# A nanobody against a plasmid stabilization system protein

The target, a plasmid stabilization system protein from Terriglobia, or possibly one domain of it: MKIEFLPRAEGDIIRQFRYYLVEQEAPMTAMRFREAVIESVKHLQPHPPIGSLFPGSIPGLRSWPVKGFEMIRIYYFEAPGCLRVVRVLHGKREVRRILKWEE

The starting nanobody: QVQLVESGGGLVQAGGSLRLSCAASGFTVSKYIMAWYRQAPGKEREWVAAIVPGGGETKYADSVKGRFTISRDNAKNTVYLQMNSLKPEDTAVYYCYVVTSNDYWGQGTQVTVSA

Predicted starting complex, target first:
Amino acid sequence: MKIEFLPRAEGDIIRQFRYYLVEQEAPMTAMRFREAVIESVKHLQPHPPIGSLFPGSIPGLRSWPVKGFEMIRIYYFEAPGCLRVVRVLHGKREVRRILKWEE
Amino acid sequence: QVQLVESGGGLVQAGGSLRLSCAASGFTVSKYIMAWYRQAPGKEREWVAAIVPGGGETKYADSVKGRFTISRDNAKNTVYLQMNSLKPEDTAVYYCYVVTSNDYWGQGTQVTVSA
Repeated sequence: MKIEFLPRAEGDIIRQFRYYLVEQEAPMTAMRFREAVIESVKHLQPHPPIGSLFPGSIPGLRSWPVKGFEMIRIYYFEAPGCLRVVRVLHGKREVRRILKWEE
Repeated sequence: QVQLVESGGGLVQAGGSLRLSCAASGFTVSKYIMAWYRQAPGKEREWVAAIVPGGGETKYADSVKGRFTISRDNAKNTVYLQMNSLKPEDTAVYYCYVVTSNDYWGQGTQVTVSA
């Protein structure tokens, strides 16, 4: 099964990495965050349904916390032959954009 | 396929200079955060410098500030590390790194600084 990060998910990771690296001046935290995202997605790969179903407009969307950064969650769904990561979001405010923020 | 190939390492006396290169393929270096890390024998990998996309803001570890300069050449799709005023404690394998959703490292280039 392939892992695919959609463009917005990649942007989410880079934005959070930049935050740790530049704003927090914490380059080792930045590295650990990126590694934790990769490790968390690899953990999902053999058993995609272990993530919590996330009801909304995207059928089959699930979420899973980033290990060691649990306020940040990976939003993904299973497609034929691949696991697609849609977003990597911090906090409830970002999640509303995926779930139609008024529902 | 993302590939990172470091070069420019070697043996140099303390106070000397070296310029490391990281030739990249499979992506555009100006669109990503690019970084240099180093690892001395028996030590953990240590961050050295980074350059961000857009305006190219740079960040440096305290141990190299004022001595090392990270830069990029977009036409050659290459990132550089200019190392001046080298010290024996700068001896390490230097690795190029790109911040993406995937884990890509170069093979490293050895820098040895003799007293």

The site is mostly helical. The target's Ile14, Phe17, Leu21 and Met31 offer hydrophobic surface, with the charged Glu10, Arg18 and Arg34 alongside. All mutations are in the nanobody, numbered sequentially along its chain rather than by an antibody scheme. Structures and binding effects alike are computed, not measured.

## Round 1: p.Asn102Ser

Asn102, in CDR3, hydrogen-bonds through its backbone to the target's Arg34. True or false: p.Asn102Ser is predicted to outperform the starting design.

Result: False, the two tie, and Asn102 stays. Serine keeps the bond, which needs only the backbone.

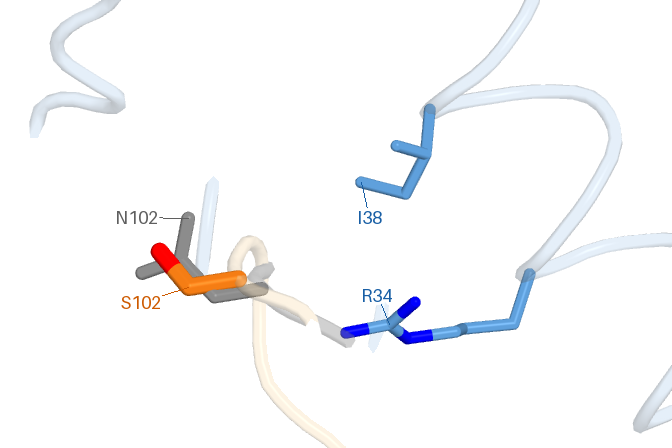
p.Asn102Ser near Arg34 and Ile38, with the old side chain gray, the new one orange and target residues blue. These views use one predicted model apiece and draw its polar contacts as dashes; the description keeps to bonds found in a majority of the models.

## Round 2: p.Ser101Thr

Ser101, in CDR3, lies against the target's Phe5 and Glu10, bonding to Glu10 through both backbone and side chain. Is p.Ser101Thr a predicted help, a hindrance, or neither?

Result: A help, and it is kept. Threonine preserves these contacts and adds a backbone hydrogen bond to the target's Arg34. Its branching may steady the loop.

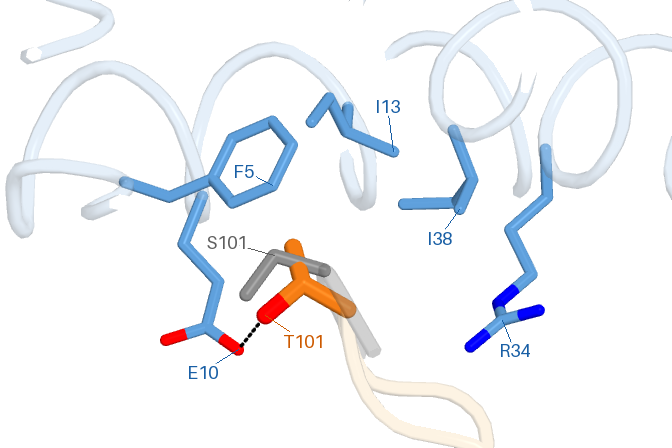
p.Ser101Thr among Phe5, Glu10 and Arg34.

## Round 3: p.Val52Ala/p.Pro53Ser

In CDR2, Val52 rests on the target's Arg18, which Pro53 just grazes. Does this pair strengthen the modelled hold?

Result: No, predicted binding weakens, and both are dropped. Ala52 only brushes Arg18 and Val22, and Ser53 makes no lasting contact, although the binder's Glu57 gains a salt bridge to Arg18. Lost packing is a plausible cause, but neither mutation can be singled out.

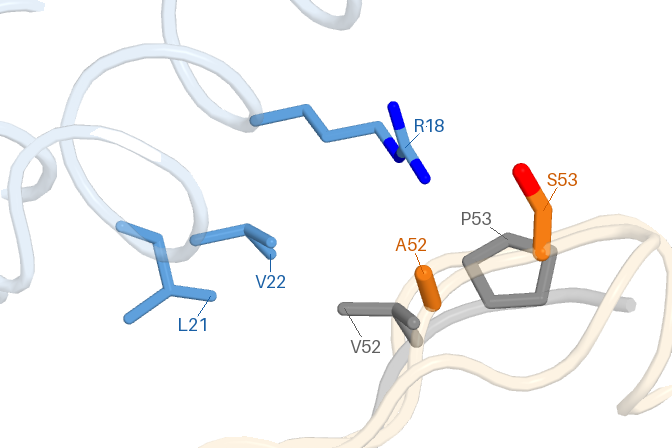
p.Val52Ala/p.Pro53Ser near Arg18 and Val22.

## Round 4: p.Lys59Leu

Lys59, in CDR2, leans on the target's Val22. Is p.Lys59Leu expected to bind better or worse than the best design so far?

Result: Worse, so lysine stays. The variant cannot be placed reliably on the target, leaving no contacts to explain the loss.

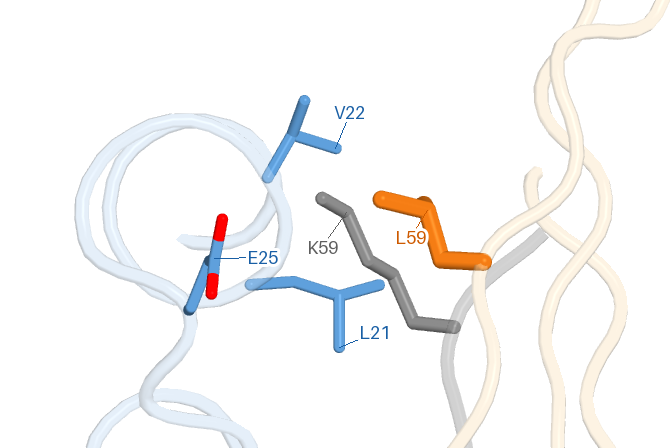
p.Lys59Leu near Leu21, Val22 and Glu25.

## Round 5: p.Lys59Gly

Glycine removes the side chain that meets the target's Val22. Is weaker binding predicted for p.Lys59Gly?

Result: No, comparable binding is predicted, and Lys59 stays. Gly59 skims the target's Leu21 and Pro27, and the nanobody shifts. Its Val52, Pro53 and Glu57 gain contacts while Ile33, Val99 and Thr101 lose some. Lysine thus seems dispensable, so leucine's problem may be its own shape or greasiness.

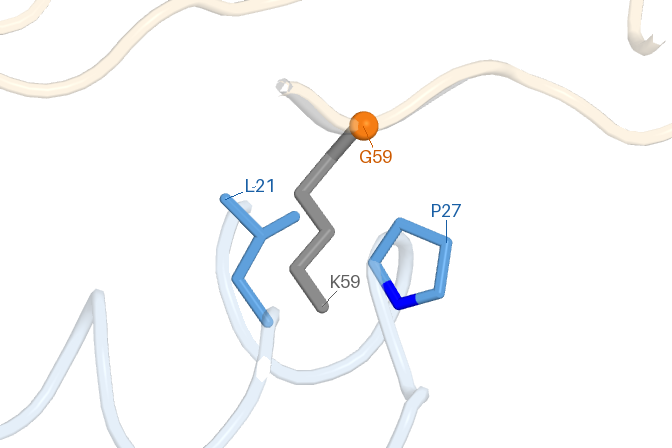
p.Lys59Gly near Leu21 and Pro27, with the old binder laid onto the new pose.

## Round 6: p.Ile33Thr

Ile33, in CDR1, sits against the target's Phe17 and Arg18. Is p.Ile33Thr predicted to bind more weakly or more strongly?

Result: Far more weakly, and it is discarded. No dependable binding arrangement emerges. A smaller, polar side chain probably covers the phenyl ring poorly.

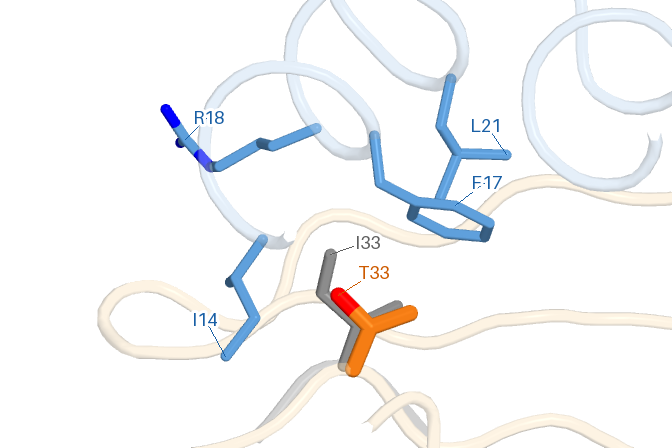
p.Ile33Thr facing Phe17 and Arg18.

## Round 7: p.Val52Pro

Val52 contacts the target's Arg18. True or false: p.Val52Pro is expected to beat the best design so far.

Result: False, it falls far short, and valine stays. Its position on the target is uncertain. Proline restricts the backbone and removes an amide hydrogen, which could distort CDR2.

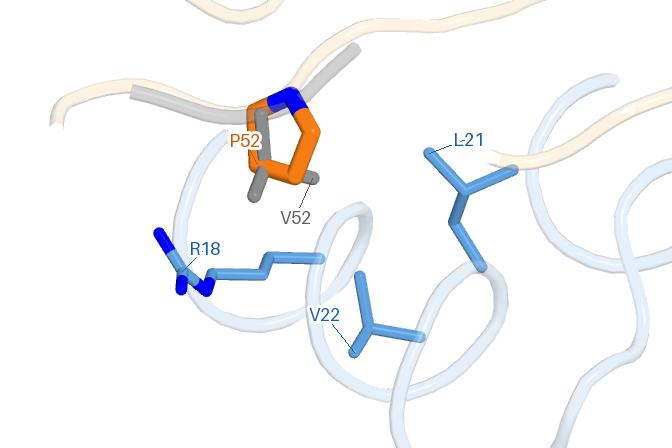
p.Val52Pro beside Arg18, Leu21 and Val22.

## Round 8: p.Thr101Asn

Thr101 touches the target's Phe5 and hydrogen-bonds to Glu10 and Arg34. What is your verdict on p.Thr101Asn: help, hindrance, or neither?

Result: A large predicted hindrance, so Thr101 remains. The model finds no convincing complex. Asparagine can hydrogen-bond too, but its longer amide may not fit where a compact hydroxyl does.

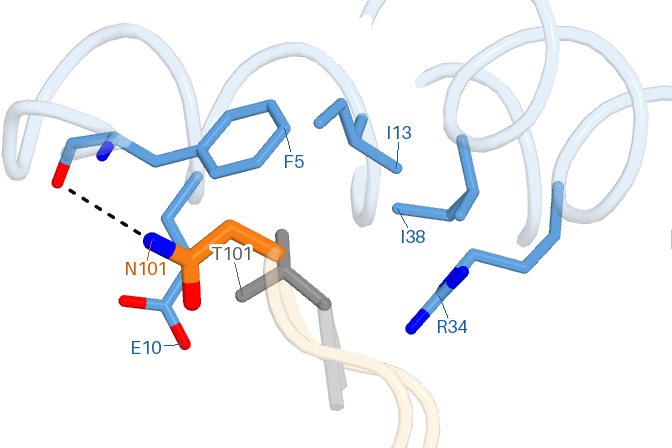
p.Thr101Asn among Phe5, Glu10 and Arg34.

## Round 9: p.Val52Asp

Aspartate puts a negative charge where Val52 meets the target's positive Arg18. Does p.Val52Asp tighten the predicted grip?

Result: No, it weakens greatly, and the mutation is dropped. The docking becomes unreliable. Valine probably uses the hydrocarbon stem of arginine, where a charged group would be costly to bury.

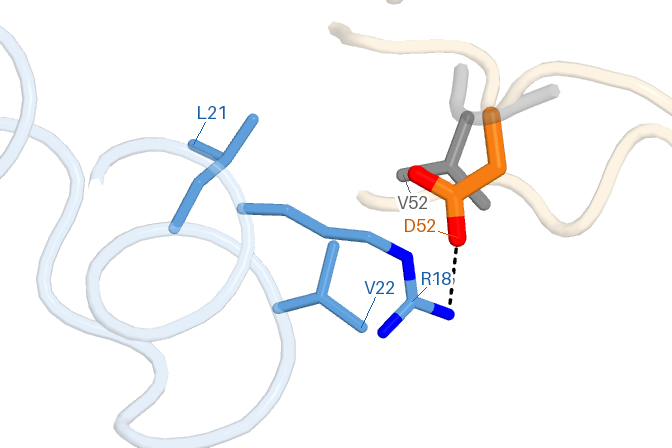
p.Val52Asp beside Arg18, Leu21 and Val22.

## Round 10: p.Thr100Ser/p.Asn102His

Thr100 and Asn102, in CDR3, both bond to the target's Arg34 through their backbones. Is the double mutant predicted to bind better or worse?

Result: Better, and both mutations are carried forward. The same backbone bonds persist, so the contacts explain neither the gain nor which mutation supplies it.

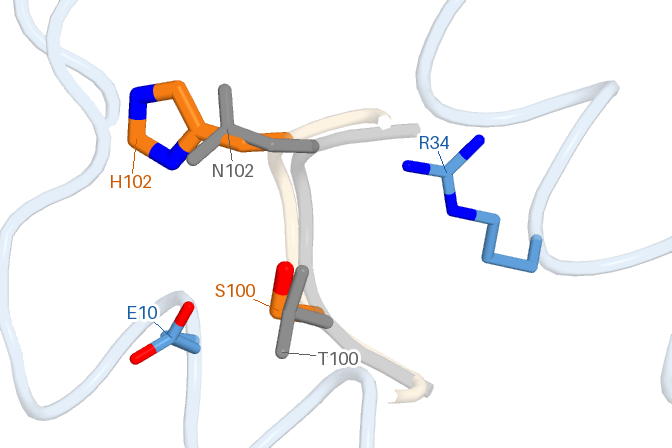
p.Thr100Ser/p.Asn102His near Glu10 and Arg34.

## Round 11: p.His102Asn

This restores asparagine where His102 makes its backbone bond to the target's Arg34, leaving Ser100 in place. Would one anticipate poorer predicted binding?

Result: No, comparable binding is expected, and His102 stays. The bond survives again. Since histidine can go at no clear cost, Ser100 probably supplies the previous gain.

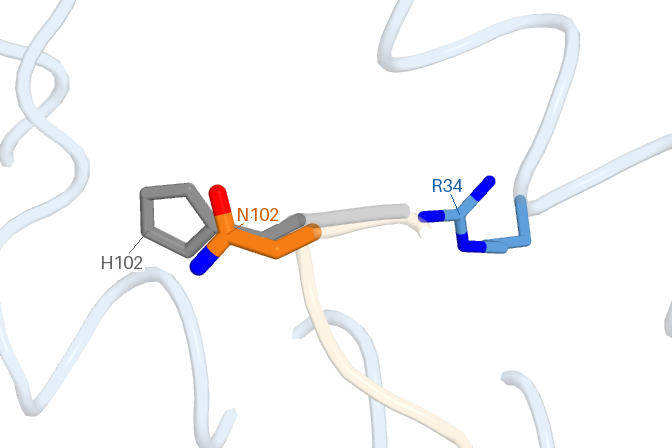
p.His102Asn beside Arg34.

## Round 12: p.Ile33Arg

Ile33 now contacts the target's Ile14, Phe17 and Arg18. Would p.Ile33Arg make predicted binding weaker or stronger?

Result: Much weaker, so it is set aside. The model cannot settle on a placement. A long, positive side chain likely suits neither the hydrophobic patch nor the neighboring Arg18.

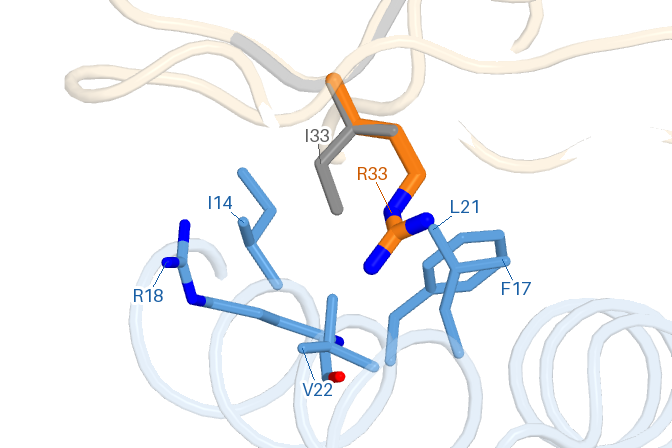
p.Ile33Arg near Ile14, Phe17 and Arg18, with the variant laid onto the earlier design's pose.

## Round 13: p.Ser100His

Ser100 reaches the target's Arg34 through its backbone. True or false: p.Ser100His is predicted to outperform the best design so far.

Result: False, it badly underperforms, and serine stays. No trustworthy complex is found. Given the apparent preference for serine over threonine, there may be little room for a ring.

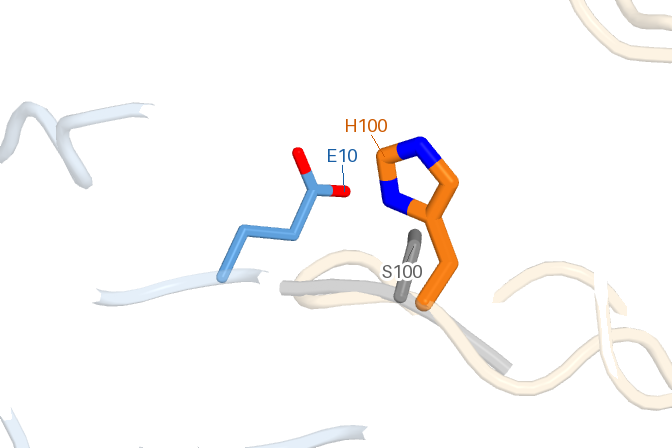
p.Ser100His near Glu10.

## Round 14: p.Tyr32Trp/p.Ser100Gly

Tyr32, in CDR1, lies on the target's Ile14, while Ser100 bonds to Arg34. Is this pair a help, a hindrance, or neither?

Result: A severe hindrance in the prediction, and neither is kept. The binding geometry is unresolved. Tryptophan might crowd Ile14, or glycine might loosen CDR3; the two effects cannot be separated.

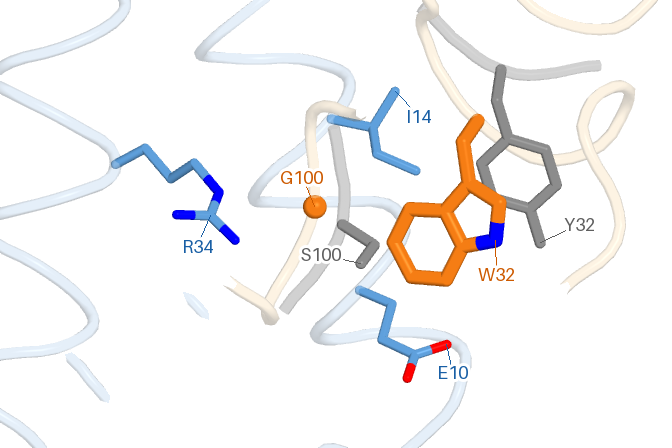
p.Tyr32Trp/p.Ser100Gly near Glu10, Ile14 and Arg34.

## Round 15: p.Ile33Leu

Ile33 spans the target's Ile14, Phe17 and Arg18, and leucine is its isomer. Does p.Ile33Leu strengthen the computed hold?

Result: No, it gets weaker, and Ile33 remains. Leucine keeps Phe17 and Arg18 but trades Ile14 for Leu21. It costs less than threonine or arginine, suggesting that both hydrophobicity and shape matter.

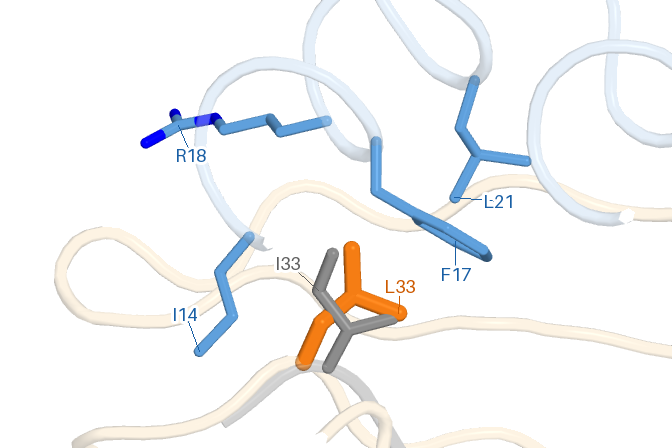
p.Ile33Leu among Ile14, Phe17, Arg18 and Leu21.

## Round 16: p.Tyr32Ser/p.Ser100Leu

Again the positions are Tyr32, on the target's Ile14, and Ser100, bonded to Arg34. Is this variant expected to bind better or worse?

Result: Far worse, and both are dropped. It has no well-defined place on the target. Removing the aromatic ring, enlarging position 100, or both could be responsible.

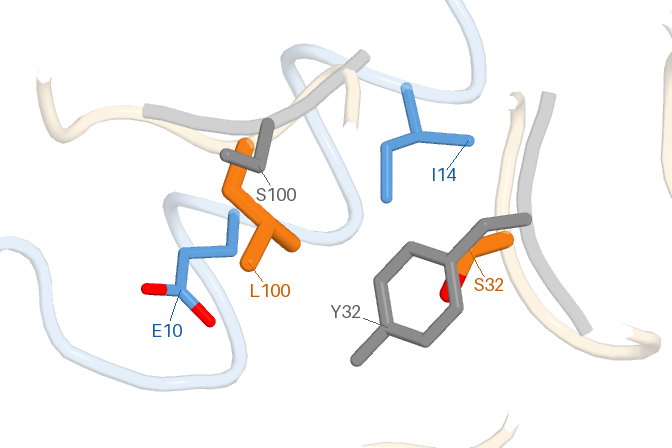
p.Tyr32Ser/p.Ser100Leu near Glu10 and Ile14.

## Round 17: p.Pro53Tyr

Pro53 makes only glancing contact with the target's Arg18. Is p.Pro53Tyr predicted to bind less well than the best design so far?

Result: No, far better binding is predicted, and it is kept. Tyr53 settles against the target's Ile14 and Arg18, and the binder's Tyr32 gains a hydrogen bond to Glu10. The broad ring probably covers surface that proline leaves unused.

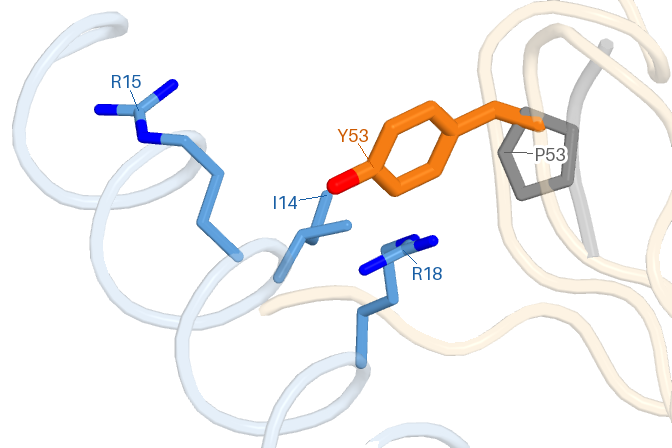
p.Pro53Tyr near Ile14, Arg15 and Arg18.

## Round 18: p.Glu57Gln/p.Thr101Ile

Glu57, in CDR2, forms a salt bridge with the target's Arg18; Thr101 touches Phe5 and hydrogen-bonds to Glu10. Would this pair bind more weakly or more strongly in the model?

Result: More weakly, so neither is kept. Gln57 merely brushes Arg18 and Val22. Ile101 still packs against Phe5 and Glu10, and its backbone bonds to Arg34, but its hydrogen bonds to Glu10 vanish, as does Tyr32's. Framework contacts also shift. The lost polar interactions are the likely cost, though the mutations' shares are unknown.

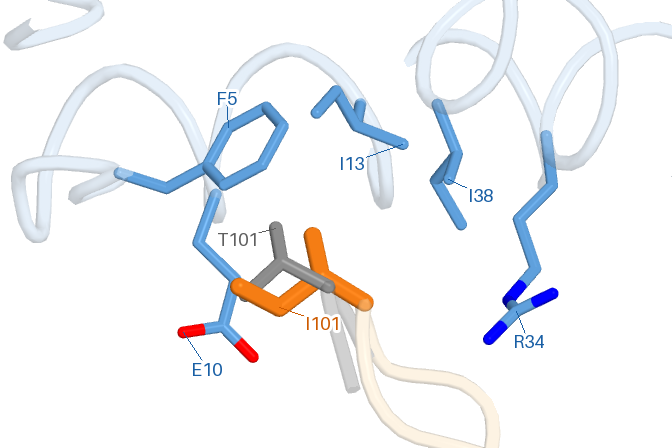
p.Thr101Ile among Phe5, Glu10 and Arg34.

## The final design

The best design overall carries p.Pro53Tyr/p.Thr100Ser/p.Ser101Thr/p.Asn102His. It is predicted to bind far better than the start, with a confidently modelled interface.

Its sequence: QVQLVESGGGLVQAGGSLRLSCAASGFTVSKYIMAWYRQAPGKEREWVAAIVYGGGETKYADSVKGRFTISRDNAKNTVYLQMNSLKPEDTAVYYCYVVSTHDYWGQGTQVTVSA

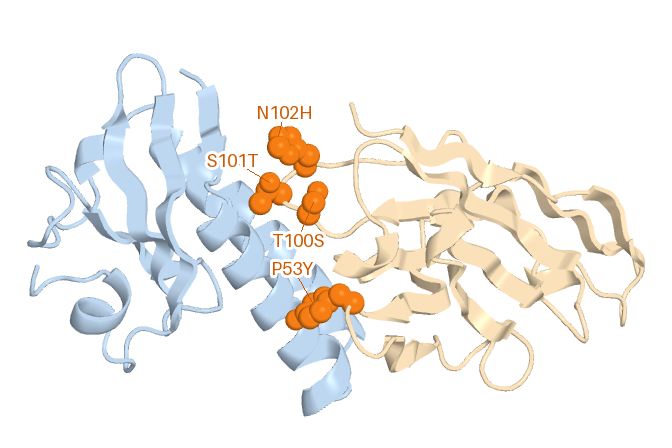
The final complex, with the target pale blue, the binder pale orange and side chains that differ from the start as orange spheres.

## What this target wants

The predictions favor close nonpolar packing on the target's Ile14, Phe17 and Arg18, supplied by the binder's Ile33, Val52 and an aromatic Tyr53. Tyr32 and Val99 extend this patch, while the framework's Tyr37 and Trp47 cover the target's Met31. Glu57 pairs with Arg18's charge, although its contribution is not isolated.

In CDR3, they favor small hydroxyl side chains: serine at 100 and threonine at 101, which bonds to the target's Glu10. The backbone at 100 and 102 holds Arg34, helped by a salt bridge from the binder's Asp103. Position 102 accepts asparagine, serine or histidine, and 59 tolerates glycine in place of lysine.

The models argue against polar or charged residues, or even leucine, at 33; proline or aspartate at 52; leucine at 59; bulk at 100; and asparagine at 101. Tyr32, changed only alongside position 100, is safest left in place.